# Mutating an antibody against a DUF2237 protein

The target is a bacterial DUF2237 domain-containing protein, possibly a single domain of it, with this sequence: MPERTPDRGRDRGRDRNVLGGPLEECGTDPLTGFYRDGCCTTGDADLGRHTICAVVTAEFLQHQRSIGNDLSTPAPHFRFPGLKPGDRWCVTAANWLRAHQDGFAAPVVLAATHQRTLDVVPLEVLESYAVDVPDDLAGL

The site lies mainly near the end of this sequence, where a helix runs into a tail of acidic and nonpolar residues, and takes in a neighbouring surface patch.

The binder is an antibody Fv whose VH and VL chains start as follows: VH: QVQLQQSGPDVVRPGVSVKISCKGSGYTFTDSFMHWVKQSHAKSLEWIGVIDTEKDEIKYNQKFKGKAAITVDKSSSTAYLELARLTSEDSAIYYCASVITSNKKIYWGQGTSVTVSS VL: DIVLTQSPATLSVTPGDSVSLSCRASQTVYFKLHWYQQKSHESPRLLIKYGFELESGIPSRFSGSGSGTDFTLSINSVETEDFGMYFCQQFRGLPRTFGAGTKLELK

Here is the predicted structure of the unmutated complex.
Amino acid sequence: MPERTPDRGRDRGRDRNVLGGPLEECGTDPLTGFYRDGCCTTGDADLGRHTICAVVTAEFLQHQRSIGNDLSTPAPHFRFPGLKPGDRWCVTAANWLRAHQDGFAAPVVLAATHQRTLDVVPLEVLESYAVDVPDDLAGL
Amino acid sequence: QVQLQQSGPDVVRPGVSVKISCKGSGYTFTDSFMHWVKQSHAKSLEWIGVIDTEKDEIKYNQKFKGKAAITVDKSSSTAYLELARLTSEDSAIYYCASVITSNKKIYWGQGTSVTVSS
Amino acid sequence: DIVLTQSPATLSVTPGDSVSLSCRASQTVYFKLHWYQQKSHESPRLLIKYGFELESGIPSRFSGSGSGTDFTLSINSVETEDFGMYFCQQFRGLPRTFGAGTKLELK
Repeated sequence: MPERTPDRGRDRGRDRNVLGGPLEECGTDPLTGFYRDGCCTTGDADLGRHTICAVVTAEFLQHQRSIGNDLSTPAPHFRFPGLKPGDRWCVTAANWLRAHQDGFAAPVVLAATHQRTLDVVPLEVLESYAVDVPDDLAGL
Repeated sequence: QVQLQQSGPDVVRPGVSVKISCKGSGYTFTDSFMHWVKQSHAKSLEWIGVIDTEKDEIKYNQKFKGKAAITVDKSSSTAYLELARLTSEDSAIYYCASVITSNKKIYWGQGTSVTVSS
Repeated sequence: DIVLTQSPATLSVTPGDSVSLSCRASQTVYFKLHWYQQKSHESPRLLIKYGFELESGIPSRFSGSGSGTDFTLSINSVETEDFGMYFCQQFRGLPRTFGAGTKLELK
């Protein structure tokens, strides 16, 4: 992770979403985020890039299990509660992208999805699954 | 408290125009997209178009270009749908529907009946 | 235009029955699909957003599932106030389009 450069006046330590705004909270019940702070923040320790705020569906959870990513079974050692359909969770960009390619991607909350997701998934693809930003005409 | 109040029913002759109003209250009118929907005799619903009430940008269903004109009056928080050169095929119930940008809520007006009668 | 095909056209049921209504899209709409209820002489009422999300104030006996081209609205234990028309509506593409509806009526 690049070190912050204070002499340039850059926005230090403030995470941005894929829309260019401040990263919003993804969810706290269950408490999500790589750092379990409710936000899809990322850093050097986050090798998986848990940057996409997804609203998991039954189909997404089943798909993730089928590729070896069991998101339904609690794992308390990792502070992982097990997910149910409707839960918001910071999922890895790569696993979400694989779900998209296989036709099982979950809806995403763009305002809560970290800007680094764009290194893996194009914004146009994410926008197709967004549930928090009006698609070109506010959703009707 | 959000409310969309539409103008009352119209019975008109073929060939005239009608202008339907939809007044929004209980929210910031310019924080919305206003849609218009036609419901004809088969209970089928057809989307007419939408206006961005802040930017005045309009998109129409191609089927209604030349028939429908959507406008807004920001000072009165009112949207309008004008239907030109009415025929019996234009007899329907017309709805406005507002999608509020900040909370994504969708509100519908009560509908306005237009009857084209010779 | 994206065509939405609803089936069946009519469901005749007794209160307490559980039912499922189908909406199929001619091309993927991802999750950009709403379900509406419309009772006689009323405006449409939003029930389900994005194919799955229950709108606030809607009873929990309603649920939605599916994505892409195949969507289902389910009603667990139909109540008498549930009779009326049910429409799916897509907002993936322009023009916005609606299904022809499913009529839920007393047997």

All structures and binding effects here come from computation rather than measurement. Numbering is sequential along each chain. Binder residues carry VH or VL, and unlabelled residues belong to the target. Each mutant is made from and compared with the reference, the best design so far, which is initially the starting Fv.

## 1. VL p.Tyr30Arg and VL p.Phe31Leu

Would this mutant bind the target better or worse than the reference?

Worse, by prediction. In the reference, VL Tyr30 rests against Ser128 and Tyr129, while VL Phe31 lies against Thr57, Pro107 and Tyr129. Removing these CDR-L1 rings plausibly costs packing, but the mutant cannot be placed reliably on the target, and neither mutation can be blamed alone.

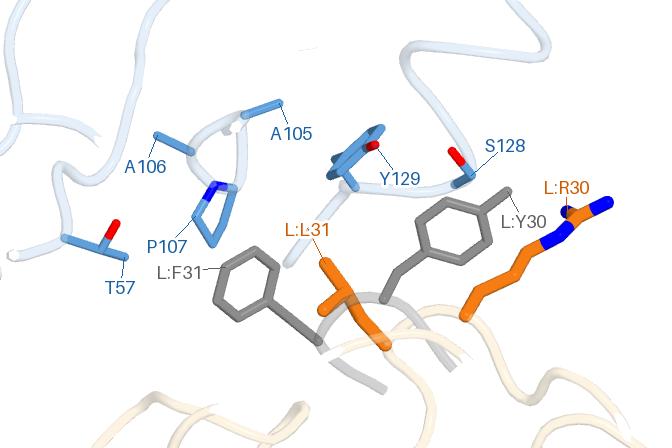
VL p.Tyr30Arg and VL p.Phe31Leu are shown with old side chains gray, new ones orange, and target residues including Pro107, Ser128 and Tyr129 blue. Each close-up shows one of several predicted models, with close polar atoms joined by dashes; only those that persist from model to model count as bonds in the text.

## 2. VL p.Glu53Met

Does this mutation weaken the interaction?

No, the modelled interaction tightens, and this mutant becomes the reference. Neither side chain at this CDR-L2 position keeps a consistent contact with the target, so contacts do not explain the gain. Removing a negative charge may help against an acidic site.

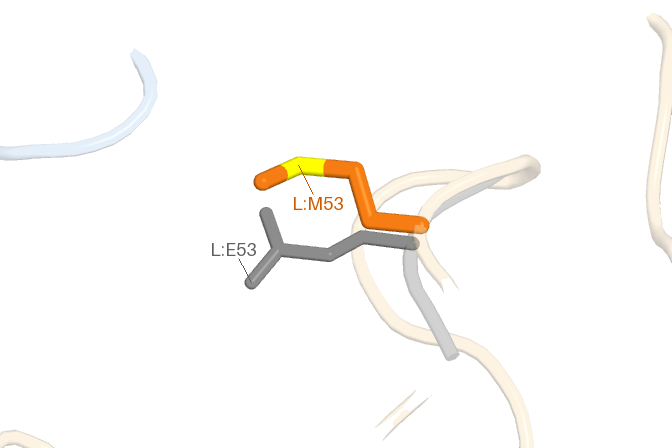
VL p.Glu53Met is shown with no target residue near enough to draw.

## 3. VH p.Phe33Arg and VL p.Tyr30Leu

Is this mutant a stronger or weaker binder than the reference?

Much weaker, as computed. VH Phe33 in CDR-H1 only grazes Leu137 in the reference, and arginine would bring a charge beside that nonpolar residue. VL Tyr30 also gives up the ring that meets Ser128 and Tyr129. No dependable binding arrangement emerges, and either mutation could be responsible.

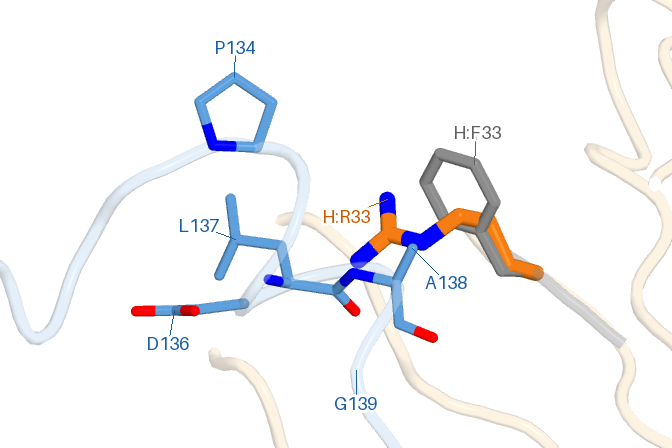
VH p.Phe33Arg is overlaid on the reference pose near target Pro134, Asp136, Leu137 and Ala138.

## 4. VH p.Phe33Tyr and VL p.Tyr30Ala

Is it true, as a colleague thinks, that this mutant binds more poorly?

Yes, predicted binding is far poorer. VH Phe33 merely gains a hydroxyl near Leu137, whereas VL Tyr30 loses most of the side chain that covers Ser128 and Tyr129. The truncation is the likelier cause on chemical grounds, though the model is too uncertain to show new contacts.

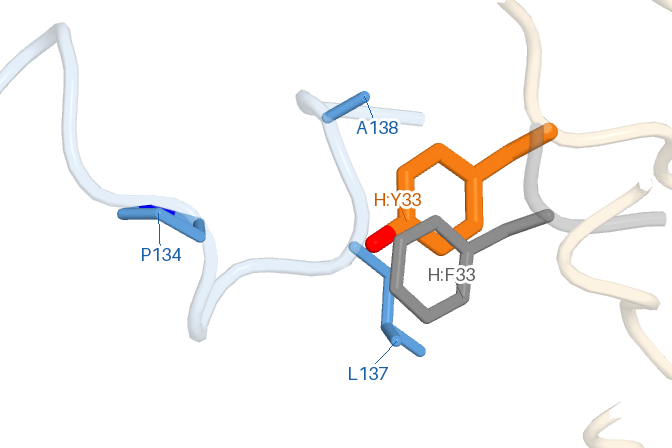
VH p.Phe33Tyr appears beside target Pro134, Leu137 and Ala138.

## 5. VH p.His35Ile and VL p.Tyr30Asp

Do these mutations leave binding unchanged?

No, computed binding drops sharply. VH His35 in CDR-H1 hydrogen-bonds to the Ala138 backbone and touches Leu140. Isoleucine cannot make that bond, and VL Asp30 replaces a packing ring with a negative charge facing an acidic site. Both could hurt, but the mutant's position on the target is unresolved.

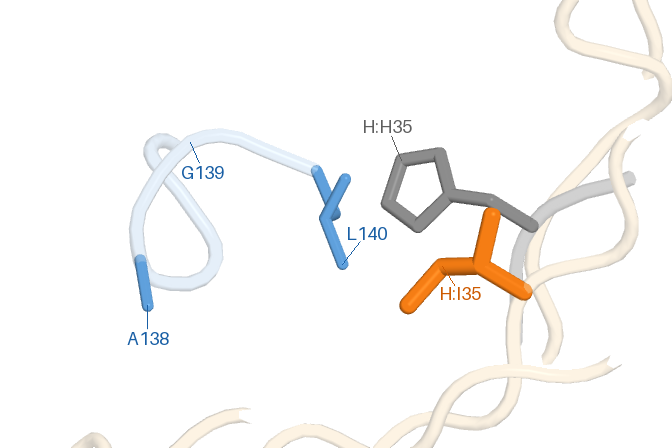
VH p.His35Ile appears with target Ala138, Gly139 and Leu140.

## 6. VH p.Phe33Ser and VL p.Phe52Asn

Is this mutant worse at binding than the reference?

Yes, it is predicted to be far worse. VL Phe52 in CDR-L2 covers Val55, Thr57 and Pro107, and VH Phe33 brushes Leu137. Small polar side chains probably suit these largely nonpolar surfaces poorly, although there is no trustworthy model of the new complex to check.

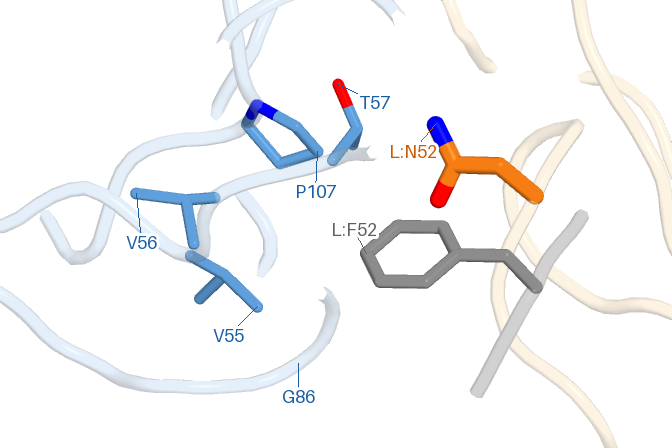
VL p.Phe52Asn is drawn near target Val55, Thr57 and Pro107.

## 7. VL p.Tyr50Arg and VL p.Phe52Leu

Would this CDR-L2 mutant bind better or worse than the reference?

Far worse, according to the prediction. VL Tyr50 lies against Val131 and hydrogen-bonds to its backbone and to Asp136. Arginine may fit badly beside the valine despite the acidic surroundings, while VL Leu52 offers less surface to Val55, Thr57 and Pro107. The mutant finds no convincing placement, and the two effects cannot be separated.

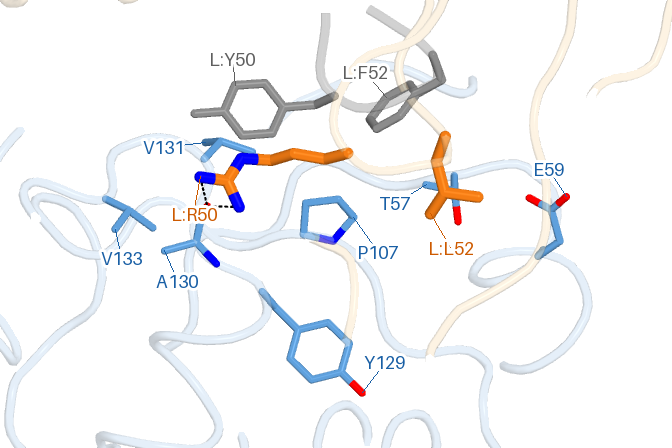
VL p.Tyr50Arg and VL p.Phe52Leu are drawn with target Thr57, Pro107 and Val131.

## 8. VL p.Tyr50Ile

Does this mutation weaken the interaction?

No, the modelled interaction is essentially unaffected, and the reference stays. VL Ile50 still packs against Val131 but lacks the tyrosine's hydrogen bonds to Val131 and Asp136. This suggests that a well-fitted nonpolar contact matters more here than those bonds.

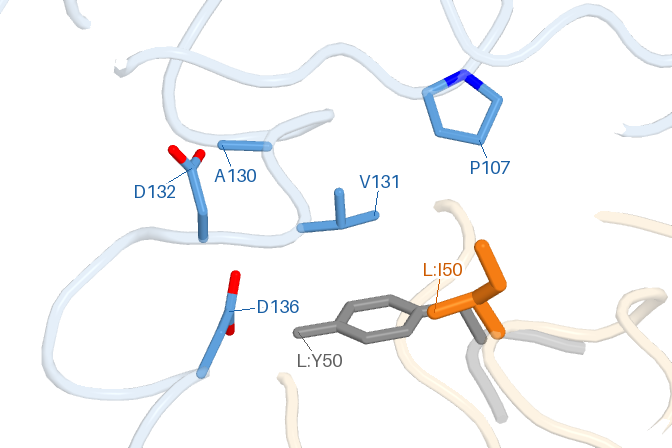
VL p.Tyr50Ile is shown near target Val131, Asp132 and Asp136.

## 9. VL p.Phe31Tyr and VL p.Tyr50Trp

Is this mutant a stronger or weaker binder than the reference?

It is expected to be much weaker. VL Phe31 gains a hydroxyl where it meets Thr57, Pro107 and Tyr129, and VL Trp50 brings a larger ring system to Val131. Crowding at either position could explain the loss, but the new contacts cannot be assigned. Staying aromatic is evidently not enough.

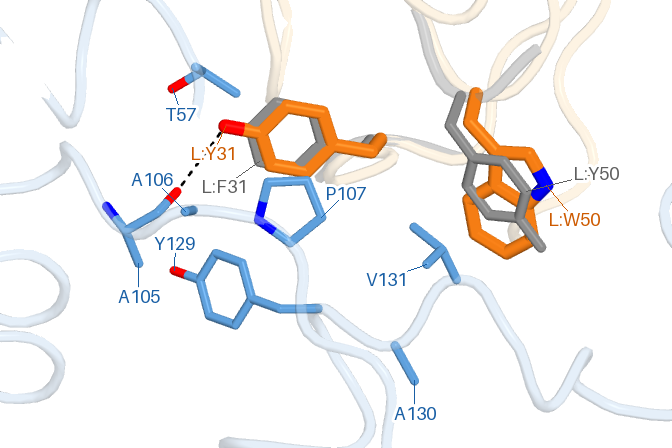
VL p.Phe31Tyr and VL p.Tyr50Trp appear with target Thr57, Pro107, Tyr129 and Val131.

## 10. VH p.Lys104Arg and VL p.Arg92Tyr

A colleague suspects that this mutant binds more poorly. Does it?

No, predicted binding is comparable, and neither mutation is kept. VH Lys104 in CDR-H3 only skims Asp132, whereas arginine hydrogen-bonds to that residue's backbone and lies against Asp132 and Leu137. In CDR-L3, VL Arg92 brushes Ser128, and tyrosine makes no lasting contact. The added contacts either contribute little or are offset by the VL mutation.

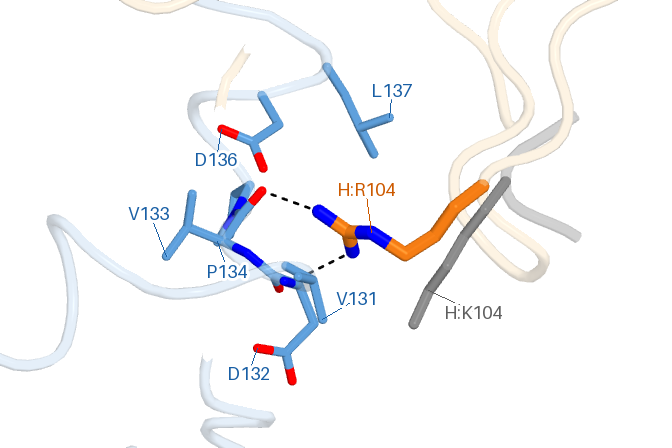
VH p.Lys104Arg is drawn beside target Asp132, Pro134 and Leu137.

## 11. VH p.Lys104Leu and VL p.Phe52Ile

Does this pair leave binding unchanged?

No, computed binding goes up, and both mutations enter the reference. Where lysine hardly reaches Asp132, VH Leu104 lies along Asp132, Val133 and Pro134, a partly nonpolar stretch that plausibly suits it. VL Ile52 keeps the contact with Pro107 but gives up Val55 and Thr57.

Elsewhere, VH Val50 picks up Leu137 and VL Arg96 forms a salt bridge with Asp136, while VL Tyr50 loses its bond to the Val131 backbone. Neither mutation can take sole credit.

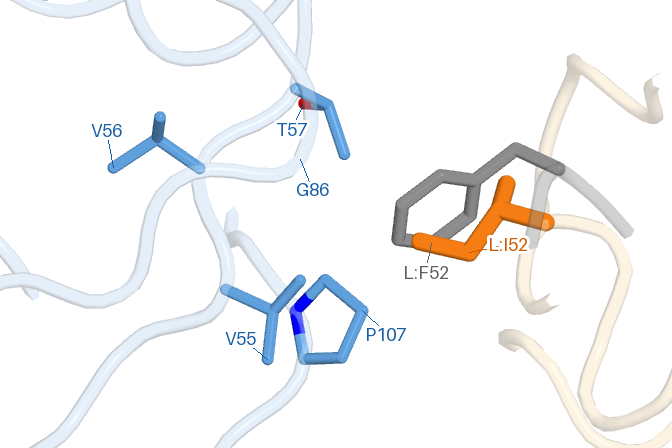
VL p.Phe52Ile is shown with target Val55, Thr57 and Pro107.

## 12. VH p.Phe33Ile and VL p.Leu94Lys

Is this mutant worse at binding than the reference?

No, it is predicted to be better, and it becomes the reference. VH Phe33 contacts Leu137 and Ala138 at this stage, and isoleucine retains only Leu137. In CDR-L3, VL Leu94 rests on Leu137, whereas lysine just reaches Asp136. The salt bridge from VL Arg96 to Asp136 disappears, as does the contact between VH Val99 and Leu140.

These thinner contacts do not explain the gain. One possibility is longer-range attraction between the lysine and the acidic tail.

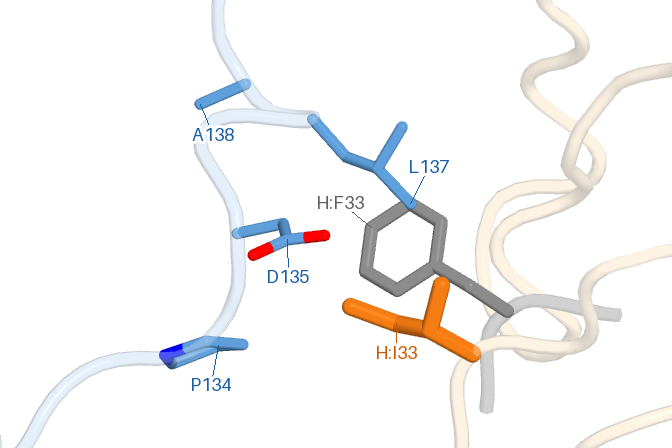
VH p.Phe33Ile appears near target Pro134, Asp135, Leu137 and Ala138.

## 13. VL p.Tyr30Asn

Would this mutant bind better or worse than the reference?

Worse, in the model. VL Tyr30 packs against Ser128 and Tyr129. Asparagine still touches Tyr129 and adds hydrogen bonds to the backbone and side chain of Ser128, and VL Arg96 regains its salt bridge with Asp136. The broad ring seems to be worth more than these polar contacts, perhaps because they must compete with water.

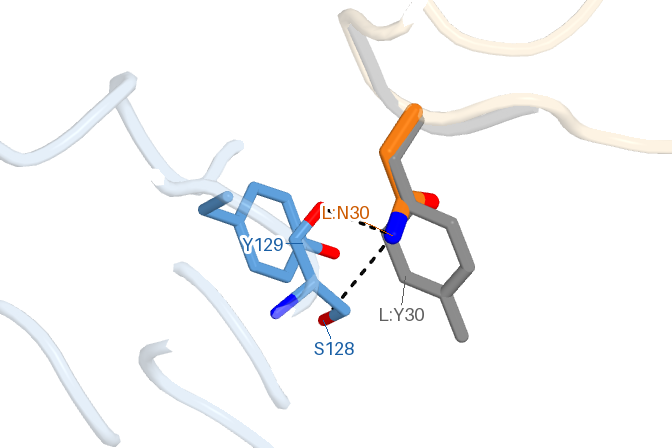
VL p.Tyr30Asn is drawn beside target Ser128 and Tyr129.

## 14. VL p.Tyr30Asn and VL p.Lys94Leu

Do these mutations weaken the interaction?

Yes, the predicted interaction weakens greatly. VL Asn30 only brushes Ser128, where tyrosine covers Ser128 and Tyr129. VL Leu94 makes glancing contact with Asp136 and Leu137, in place of the lysine's light touch on Asp136. The loss is larger than with VL p.Tyr30Asn alone, which suggests that VL Lys94 helps, at least in this background.

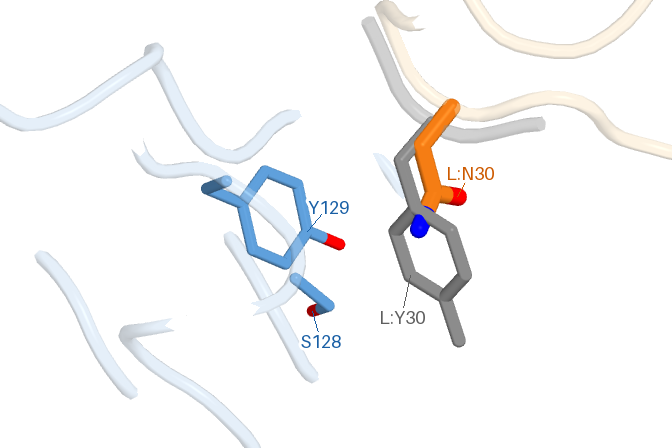
VL p.Tyr30Asn in the double mutant is shown with target Ser128 and Tyr129.

## 15. VL p.Phe31Ile

Is this mutant a stronger or weaker binder than the reference?

Much weaker, by prediction. VL Phe31 nestles among Thr57, Ala106, Pro107 and Tyr129, but isoleucine reaches only Pro107 and Tyr129. Both side chains are nonpolar, so the particular shape and reach of phenylalanine probably matter.

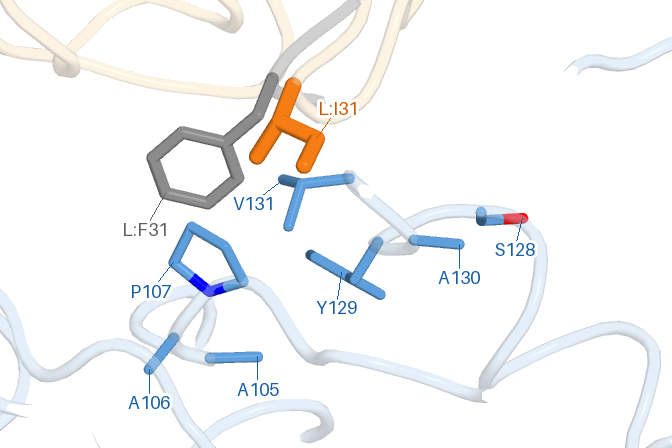
VL p.Phe31Ile appears with target Ala106, Pro107 and Tyr129.

## What this target wants from a binder

The best design is mutant 12, which is predicted to bind far better than the start, with moderate confidence in its modelled interface. It carries VH p.Phe33Ile, VH p.Lys104Leu, VL p.Phe52Ile, VL p.Glu53Met and VL p.Leu94Lys.

Its sequences are: VH: QVQLQQSGPDVVRPGVSVKISCKGSGYTFTDSIMHWVKQSHAKSLEWIGVIDTEKDEIKYNQKFKGKAAITVDKSSSTAYLELARLTSEDSAIYYCASVITSNLKIYWGQGTSVTVSS VL: DIVLTQSPATLSVTPGDSVSLSCRASQTVYFKLHWYQQKSHESPRLLIKYGIMLESGIPSRFSGSGSGTDFTLSINSVETEDFGMYFCQQFRGKPRTFGAGTKLELK

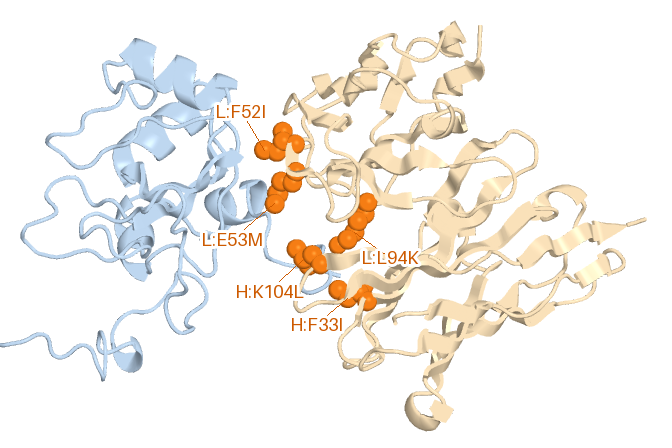
The final complex shows the target in pale blue, the binder in pale orange, and side chains that differ from the start as orange spheres.

The predictions favor an aromatic CDR-L1, with VL Tyr30 against Ser128 and Tyr129 and VL Phe31 in the patch around Pro107. Single mutations support both choices. Beside them, VL Lys32 hydrogen-bonds to the backbones of Glu127 and Ala130, while in CDR-L3 VL Phe91 meets Asp135, though neither position is tested.

Elsewhere, the favored side chains are mostly nonpolar: VH Leu104 along Asp132 to Pro134, VH Ile33 on Leu137 and VL Ile52 on Pro107, each supported only as part of a pair. Val131 accepts tyrosine or isoleucine at VL 50 and also touches VL Met53 in the final model. Methionine is preferred to glutamate at VL 53, and lysine appears preferable to leucine at VL 94, near Asp136.

The predictions discourage replacing the CDR-L1 rings, even in exchange for hydrogen bonds. More tentatively, since the evidence comes from double mutants, they disfavor polar or charged residues at VH 33, asparagine at VL 52, arginine or tryptophan at VL 50, and the loss of VH His35.